# Side-chain replacements in a nanobody against a HicA toxin

The target was a HicA family toxin of a type II toxin-antitoxin system.

Target sequence: MRQQVLSLRKKQRNTLEQLFKTPVPQGIKWTEIESLVKALGGVIKEGRGSRCKFLLNNSIACFHRPHPSPDTDKGAVESVRDWLLSIGVKP

Starting nanobody, numbered sequentially along the chain: EVQLVESGGGLVQPGRSLTLSCAASGSTIRWVEMGWYRQAPGKQRELVAAISGEDPDYADSVKGRFTISRDNAKNSIYLQMNSLRPEDTALYYCARYGFFVDGDNYWGQGTQVTVSS

Modelled complex:
Amino acid sequence: MRQQVLSLRKKQRNTLEQLFKTPVPQGIKWTEIESLVKALGGVIKEGRGSRCKFLLNNSIACFHRPHPSPDTDKGAVESVRDWLLSIGVKP
Amino acid sequence: EVQLVESGGGLVQPGRSLTLSCAASGSTIRWVEMGWYRQAPGKQRELVAAISGEDPDYADSVKGRFTISRDNAKNSIYLQMNSLRPEDTALYYCARYGFFVDGDNYWGQGTQVTVSS
């Protein structure tokens, strides 16, 4: 995963840095998280209901897309961060 | 390799309760959608309940009677079945959902639940 992280454009790299900040930032858009996952070479599919499935580095993760706000709540940010860390993705 | 092992099935009288367990090994279930399915003899396998994160989803026939839960520390899911009816008699399977739309699921061997009056 390290080469994919090093190749991130500034916008996606900033999103990655924001996901790992303490305290957890407000205002990270779910679309920014999707863009980051794609830039790292991941694939995204719609799941059941409001669920969103990611495939990255042979790991599958299923999250609820935020609704109605496009903003990702703090619990969801923490879950995405912990998943990315579990597959070797960090700033 | 992913392995799913169901337990907790048995013979019970109508109106009683059972708790099914599914222990997963080979991969964490923390990030994935998990579910319980059942198949009665001569019938198609049907979804009973699914869980993604902390968000459960239920078939209409079991709403209010069955509860799915997840324990990430034990890498396990559970199905609490209350107010059991004879029509709940089936082989119950634990499933781990895959990525692809066409049911790229992992399945356990099943545990039999028999509700007999």

All structures and binding outcomes here were computed, not measured.

## Variant 1: Position 99

With valine in place of Phe99 in CDR3, the nanobody was predicted to bind far worse than its parent, the starting design. The phenylalanine had rested against the target's Val43, Lys45, Lys53, Phe54, Leu55 and Ile60. The variant could not be placed reliably, probably because valine was too short to span these strand residues, and the parent was kept.

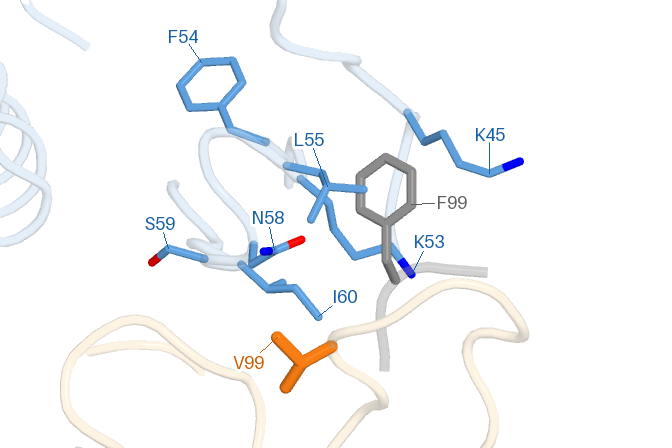
Valine (orange) in place of Phe99 (gray), laid onto the parent's pose, with target residues including Lys53, Phe54 and Ile60 (blue). The close-ups each come from a single predicted structure, whose polar contacts are dashed; the description keeps to bonds found in a majority of the models.

## Variant 2: Positions 31 and 32

Phenylalanine in place of Trp31 and asparagine in place of Val32, both in CDR1, gave higher predicted affinity. Phe31 lost contact with target Ser79 but kept Ala61, Asp82, Trp83 and a backbone-to-backbone hydrogen bond with Cys62. Asn32 hydrogen-bonded to the backbone of target Ile60, where valine had only packed. Although two backbone hydrogen bonds disappeared elsewhere, this became the parent, with neither replacement's contribution isolated.

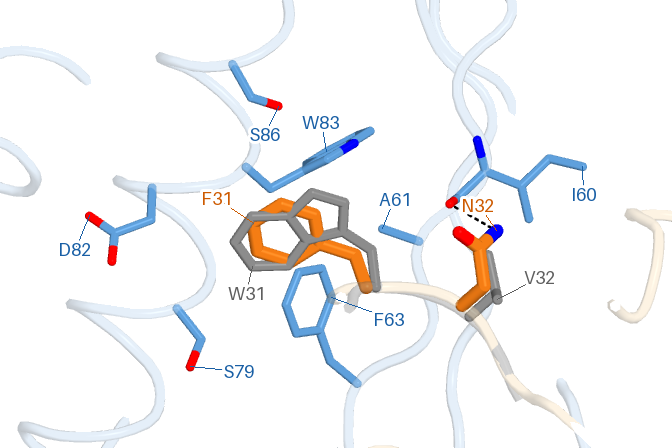
Phenylalanine and asparagine in place of Trp31 and Val32, near target Ile60, Asp82 and Trp83.

## Variant 3: Positions 31 and 99

A variant with glutamine in place of Phe31 and glutamate in place of Phe99 scored far below the parent. No dependable binding arrangement emerged. Both rings had lain against partly hydrophobic target surfaces, around Trp83 and Phe54 respectively, which polar side chains presumably covered poorly.

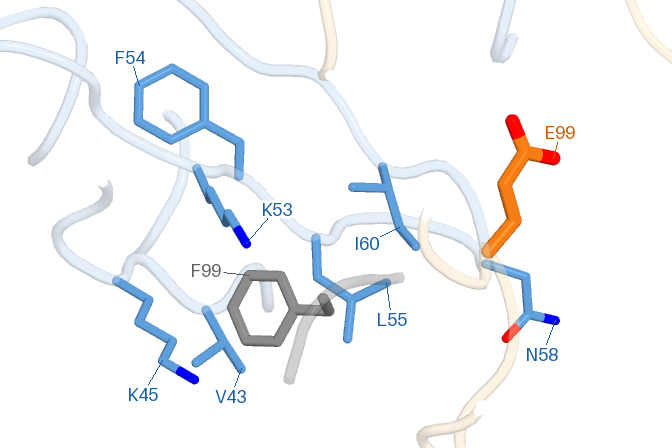
Glutamate in place of Phe99, overlaid on the parent's pose beside target Lys45, Lys53 and Phe54.

## Variant 4: Positions 31 and 101

Isoleucine in place of Phe31, with glutamate in place of Val101 in CDR3, made a much poorer predicted binder. Its placement was uncertain. Val101 had only grazed target Lys45, so losing the ring beside target Trp83 seemed the likelier cause, although the added charge could have contributed.

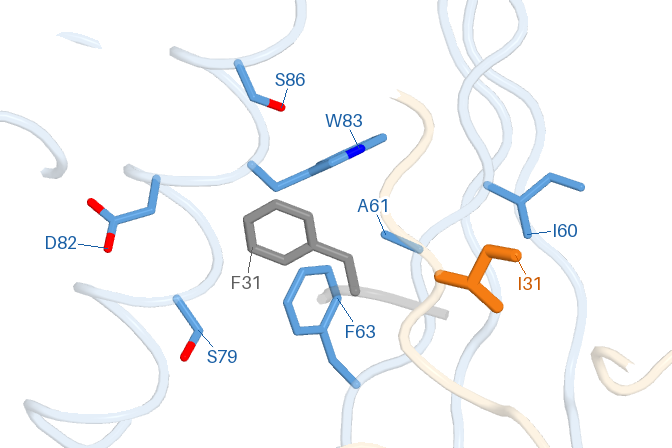
Isoleucine in place of Phe31, overlaid on the parent's pose beside target Ala61, Asp82 and Trp83.

## Variant 5: Position 101

Glycine in place of Val101 ranked higher and was carried forward. Both residues merely brushed target Lys45, so the contacts did not explain the gain. Glycine's backbone freedom may have let CDR3 settle more comfortably.

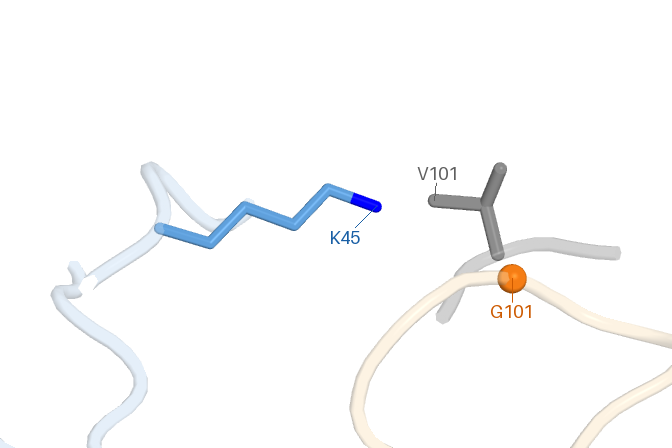
Glycine in place of Val101, near target Lys45.

## Variant 6: Positions 55 and 100

Predicted affinity was about the same with glutamate in place of Asp55 in CDR2 and tyrosine in place of Phe100 in CDR3. The longer acid preserved the salt bridge to target Arg51 and the contacts with target His64. Tyr100 kept a backbone hydrogen bond to target Lys45 and added packing against target Leu55. Neither conservative replacement was retained.

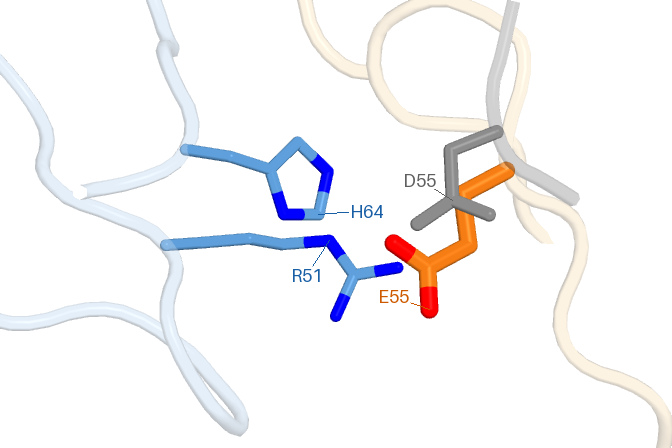
Glutamate in place of Asp55, near target Arg51 and His64.

## Variant 7: Positions 33 and 101

Combining tyrosine in place of Glu33 in CDR1 with glutamine in place of Gly101 gave much lower predicted affinity. Glu33 had formed a salt bridge with target Arg48 and touched target Cys62, whereas the variant had no trustworthy pose. Losing the charge, the glycine's flexibility or both could have been responsible.

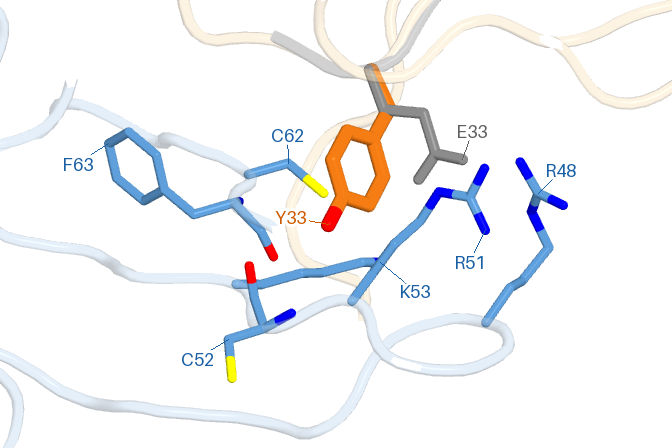
Tyrosine in place of Glu33, laid onto the parent's pose near target Arg48, Arg51 and Cys62.

## Variant 8: Position 31

Alanine in place of Phe31 scored far below the parent. The complex could not be modelled with confidence. This single replacement showed that the side chain mattered: alanine could still offer its backbone to target Cys62, but its methyl group presumably could not replace the ring against target Ala61, Asp82 and Trp83.

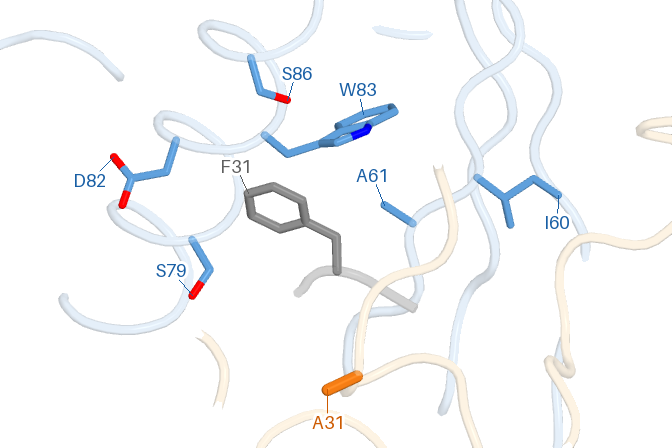
Alanine in place of Phe31, laid onto the parent's pose near target Ala61, Asp82 and Trp83.

## Variant 9: Positions 31 and 100

With tyrosine in place of Phe31 and methionine in place of Phe100, the nanobody was predicted to bind much worse. Yet both positions kept their contacts, Tyr31 added a hydrogen bond to the backbone of target Asp82, and Met100 added packing against target Lys45. The nanobody's Arg30 stopped packing against target Asp82, but the contacts did not clearly account for so large a drop.

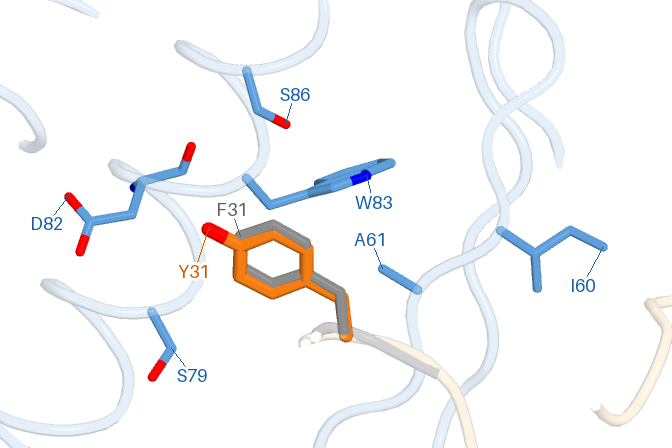
Tyrosine in place of Phe31, near target Ala61, Asp82 and Trp83.

## Variant 10: Positions 31 and 50

Tryptophan in place of Phe31, paired with tyrosine in place of Ala50 in CDR2, ranked about level with the parent. Trp31 additionally reached target Phe63 and Ser86 and hydrogen-bonded to Ser79, while Tyr50 leaned on target Arg48. The nanobody's Asp57 lost its salt bridge to target Arg51, perhaps offsetting these gains. The parent stayed.

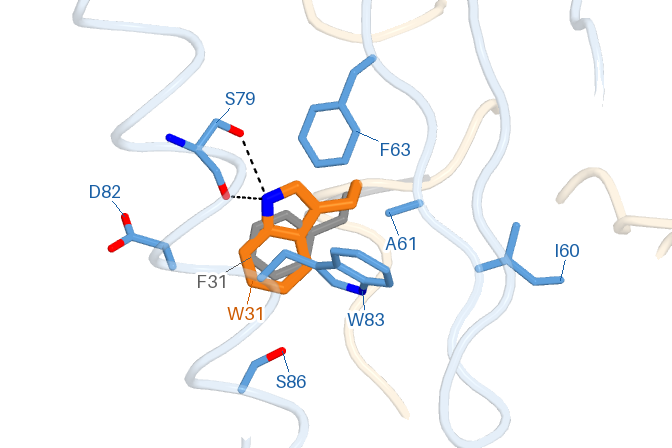
Tryptophan in place of Phe31, near target Phe63, Ser79 and Trp83.

## Variant 11: Positions 33 and 98

Aspartate in place of Glu33 and tyrosine in place of Gly98 in CDR3 produced a far poorer predicted binder. It had no reliable orientation on the target. The shorter acid may have fallen short of target Arg48, or tyrosine may have crowded the spot where Gly98's backbone had hydrogen-bonded to target Lys53.

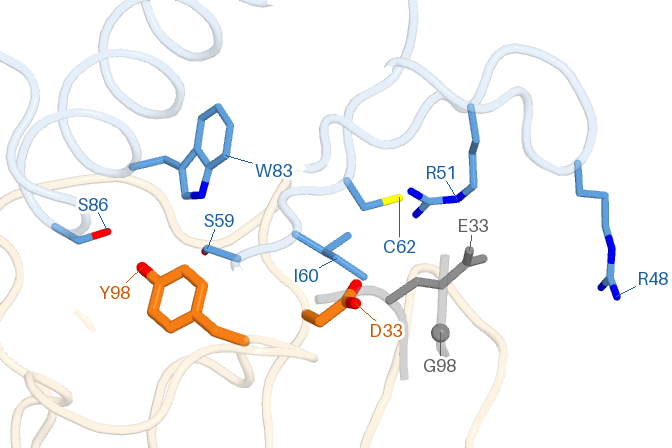
Aspartate and tyrosine in place of Glu33 and Gly98, shown with target Arg48, Arg51 and Ile60.

## Variant 12: Position 32

Predicted affinity was far lower with phenylalanine in place of Asn32. The ring packed against target Ile60 but could not reproduce asparagine's hydrogen bond to its backbone, and the nanobody's Asp57 lost its salt bridge to target Arg51. This stretch of target strand appeared to prefer a compact polar partner.

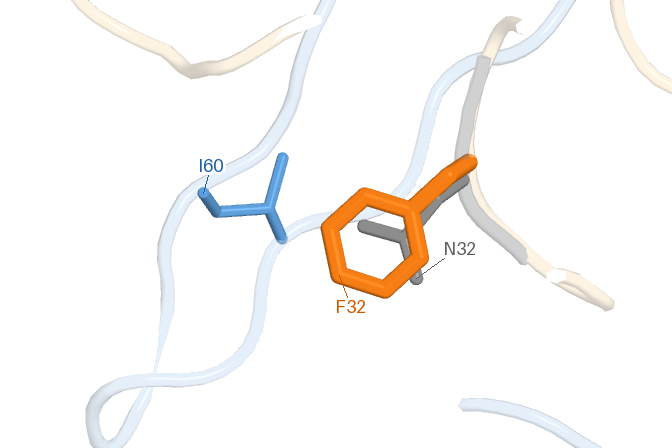
Phenylalanine in place of Asn32, beside target Ile60.

## Variant 13: Positions 52 and 100

Leucine in place of Ser52 in CDR2, together with tryptophan in place of Phe100, scored above the parent and succeeded it. Serine had touched only target Arg51, whereas leucine also reached Cys62, Phe63 and His64. Trp100 gave up the backbone hydrogen bond and only skimmed target Val43 and Lys45. Target Arg51 gained packing from the nanobody's Glu33 but lost salt bridges to its Asp55 and Asp57. Leucine's broader nonpolar contact was a plausible source of the gain, though it was not tested alone.

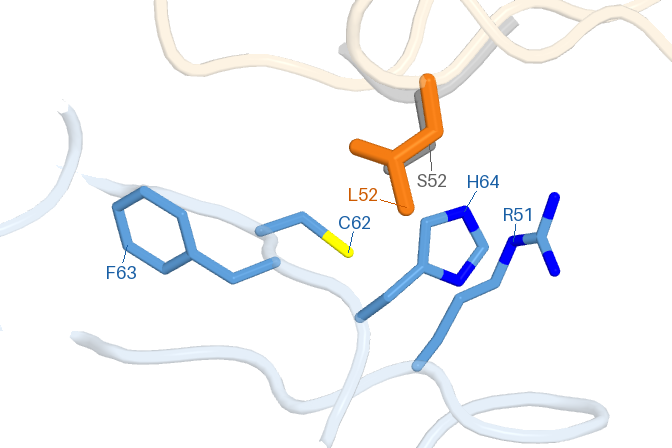
Leucine in place of Ser52, near target Arg51, Cys62, Phe63 and His64.

## Variant 14: Positions 31 and 57

The variant with tyrosine in place of Phe31 and proline in place of Asp57 in CDR2 ranked much lower. Tyr31 kept the ring's contacts, but proline removed a salt bridge to target Arg48. The nanobody also lost Arg30's packing against target Asp82 and Asp55's hydrogen bond to target His64. Either replacement could have been at fault.

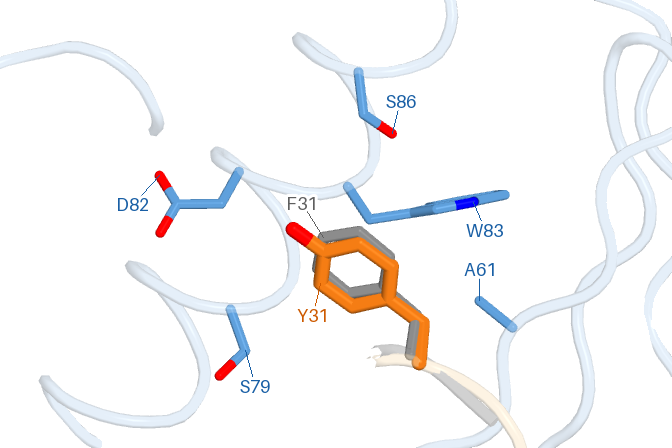
Tyrosine in place of Phe31, beside target Ala61, Asp82 and Trp83.

## Variant 15: Position 99

Asparagine in place of Phe99 made a far poorer predicted binder. In the parent, the ring had covered target Val43 to Lys45, Lys53 to Leu55, and Ile60. No convincing complex remained, suggesting that a small amide, like valine earlier, could not fill this surface.

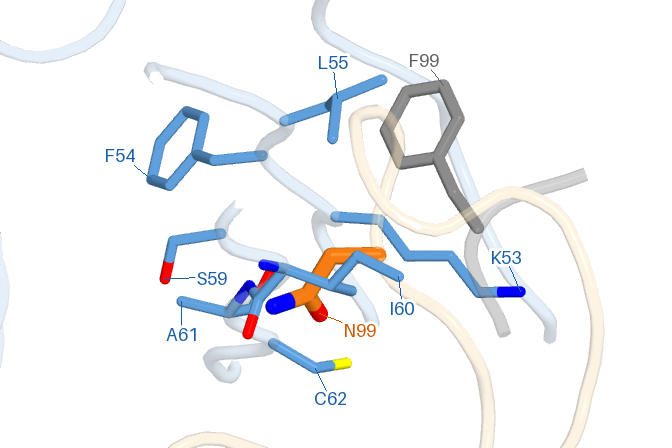
Asparagine in place of Phe99, overlaid on the parent's pose near target Lys53, Leu55 and Ile60.

## Variant 16: Positions 52 and 99

With aspartate in place of Leu52 and methionine in place of Phe99, predicted affinity was much lower. The pose was again uncertain. Aspartate probably sacrificed leucine's packing around target Cys62 and Phe63, and flexible methionine may have substituted poorly for a flat ring, but the effects could not be separated.

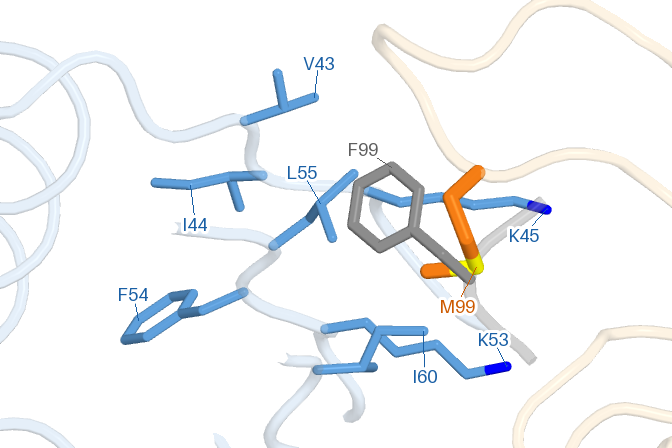
Methionine in place of Phe99, shown with target Val43, Lys53, Phe54 and Leu55.

## The best design and what the target favored

Variant 13 was the best overall and ranked far higher than the start. It carried Phe31, Asn32, Leu52, Trp100 and Gly101.

Final sequence: EVQLVESGGGLVQPGRSLTLSCAASGSTIRFNEMGWYRQAPGKQRELVAAILGEDPDYADSVKGRFTISRDNAKNSIYLQMNSLRPEDTALYYCARYGFWGDGDNYWGQGTQVTVSS

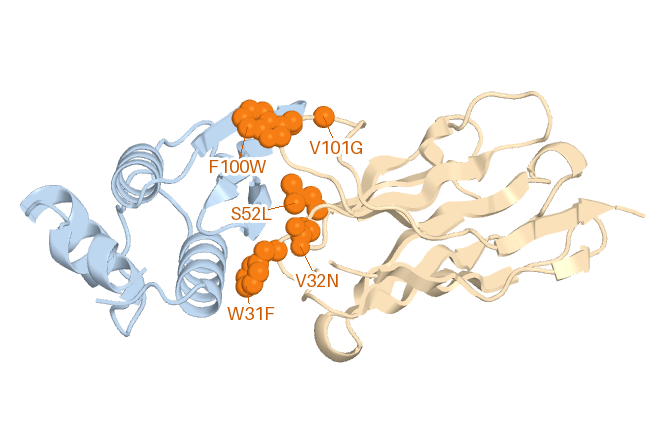
The final complex, with the target pale blue, the nanobody pale orange and side chains differing from the start as orange spheres.

The predictions favored two aromatic anchors on the nanobody: Phe99 on the target strands around Phe54, and Phe31 between the target's Ala61 and helical Asp82 and Trp83. Tryptophan also served at position 31, whereas both tyrosine variants, each with a second replacement, scored far below their parents.

Around these anchors, the confidently modelled final interface had a small hydrogen-bonding side chain at position 32, leucine at 52 and glycines at 98 and 101. Position 100 accepted several aromatic residues. The nanobody's Glu33 and Asp57 complemented the target's basic Arg48 and Arg51 patch, its Asp55 hydrogen-bonded to target His64, and its Arg30 paired with target Asp82.

The predictions argued against shrinking either anchor or putting a bulky ring at position 32. Less directly, through paired replacements, they also disfavored disturbing Glu33, Leu52, Asp57 or Gly98. Extra contacts alone did not ensure higher predicted affinity.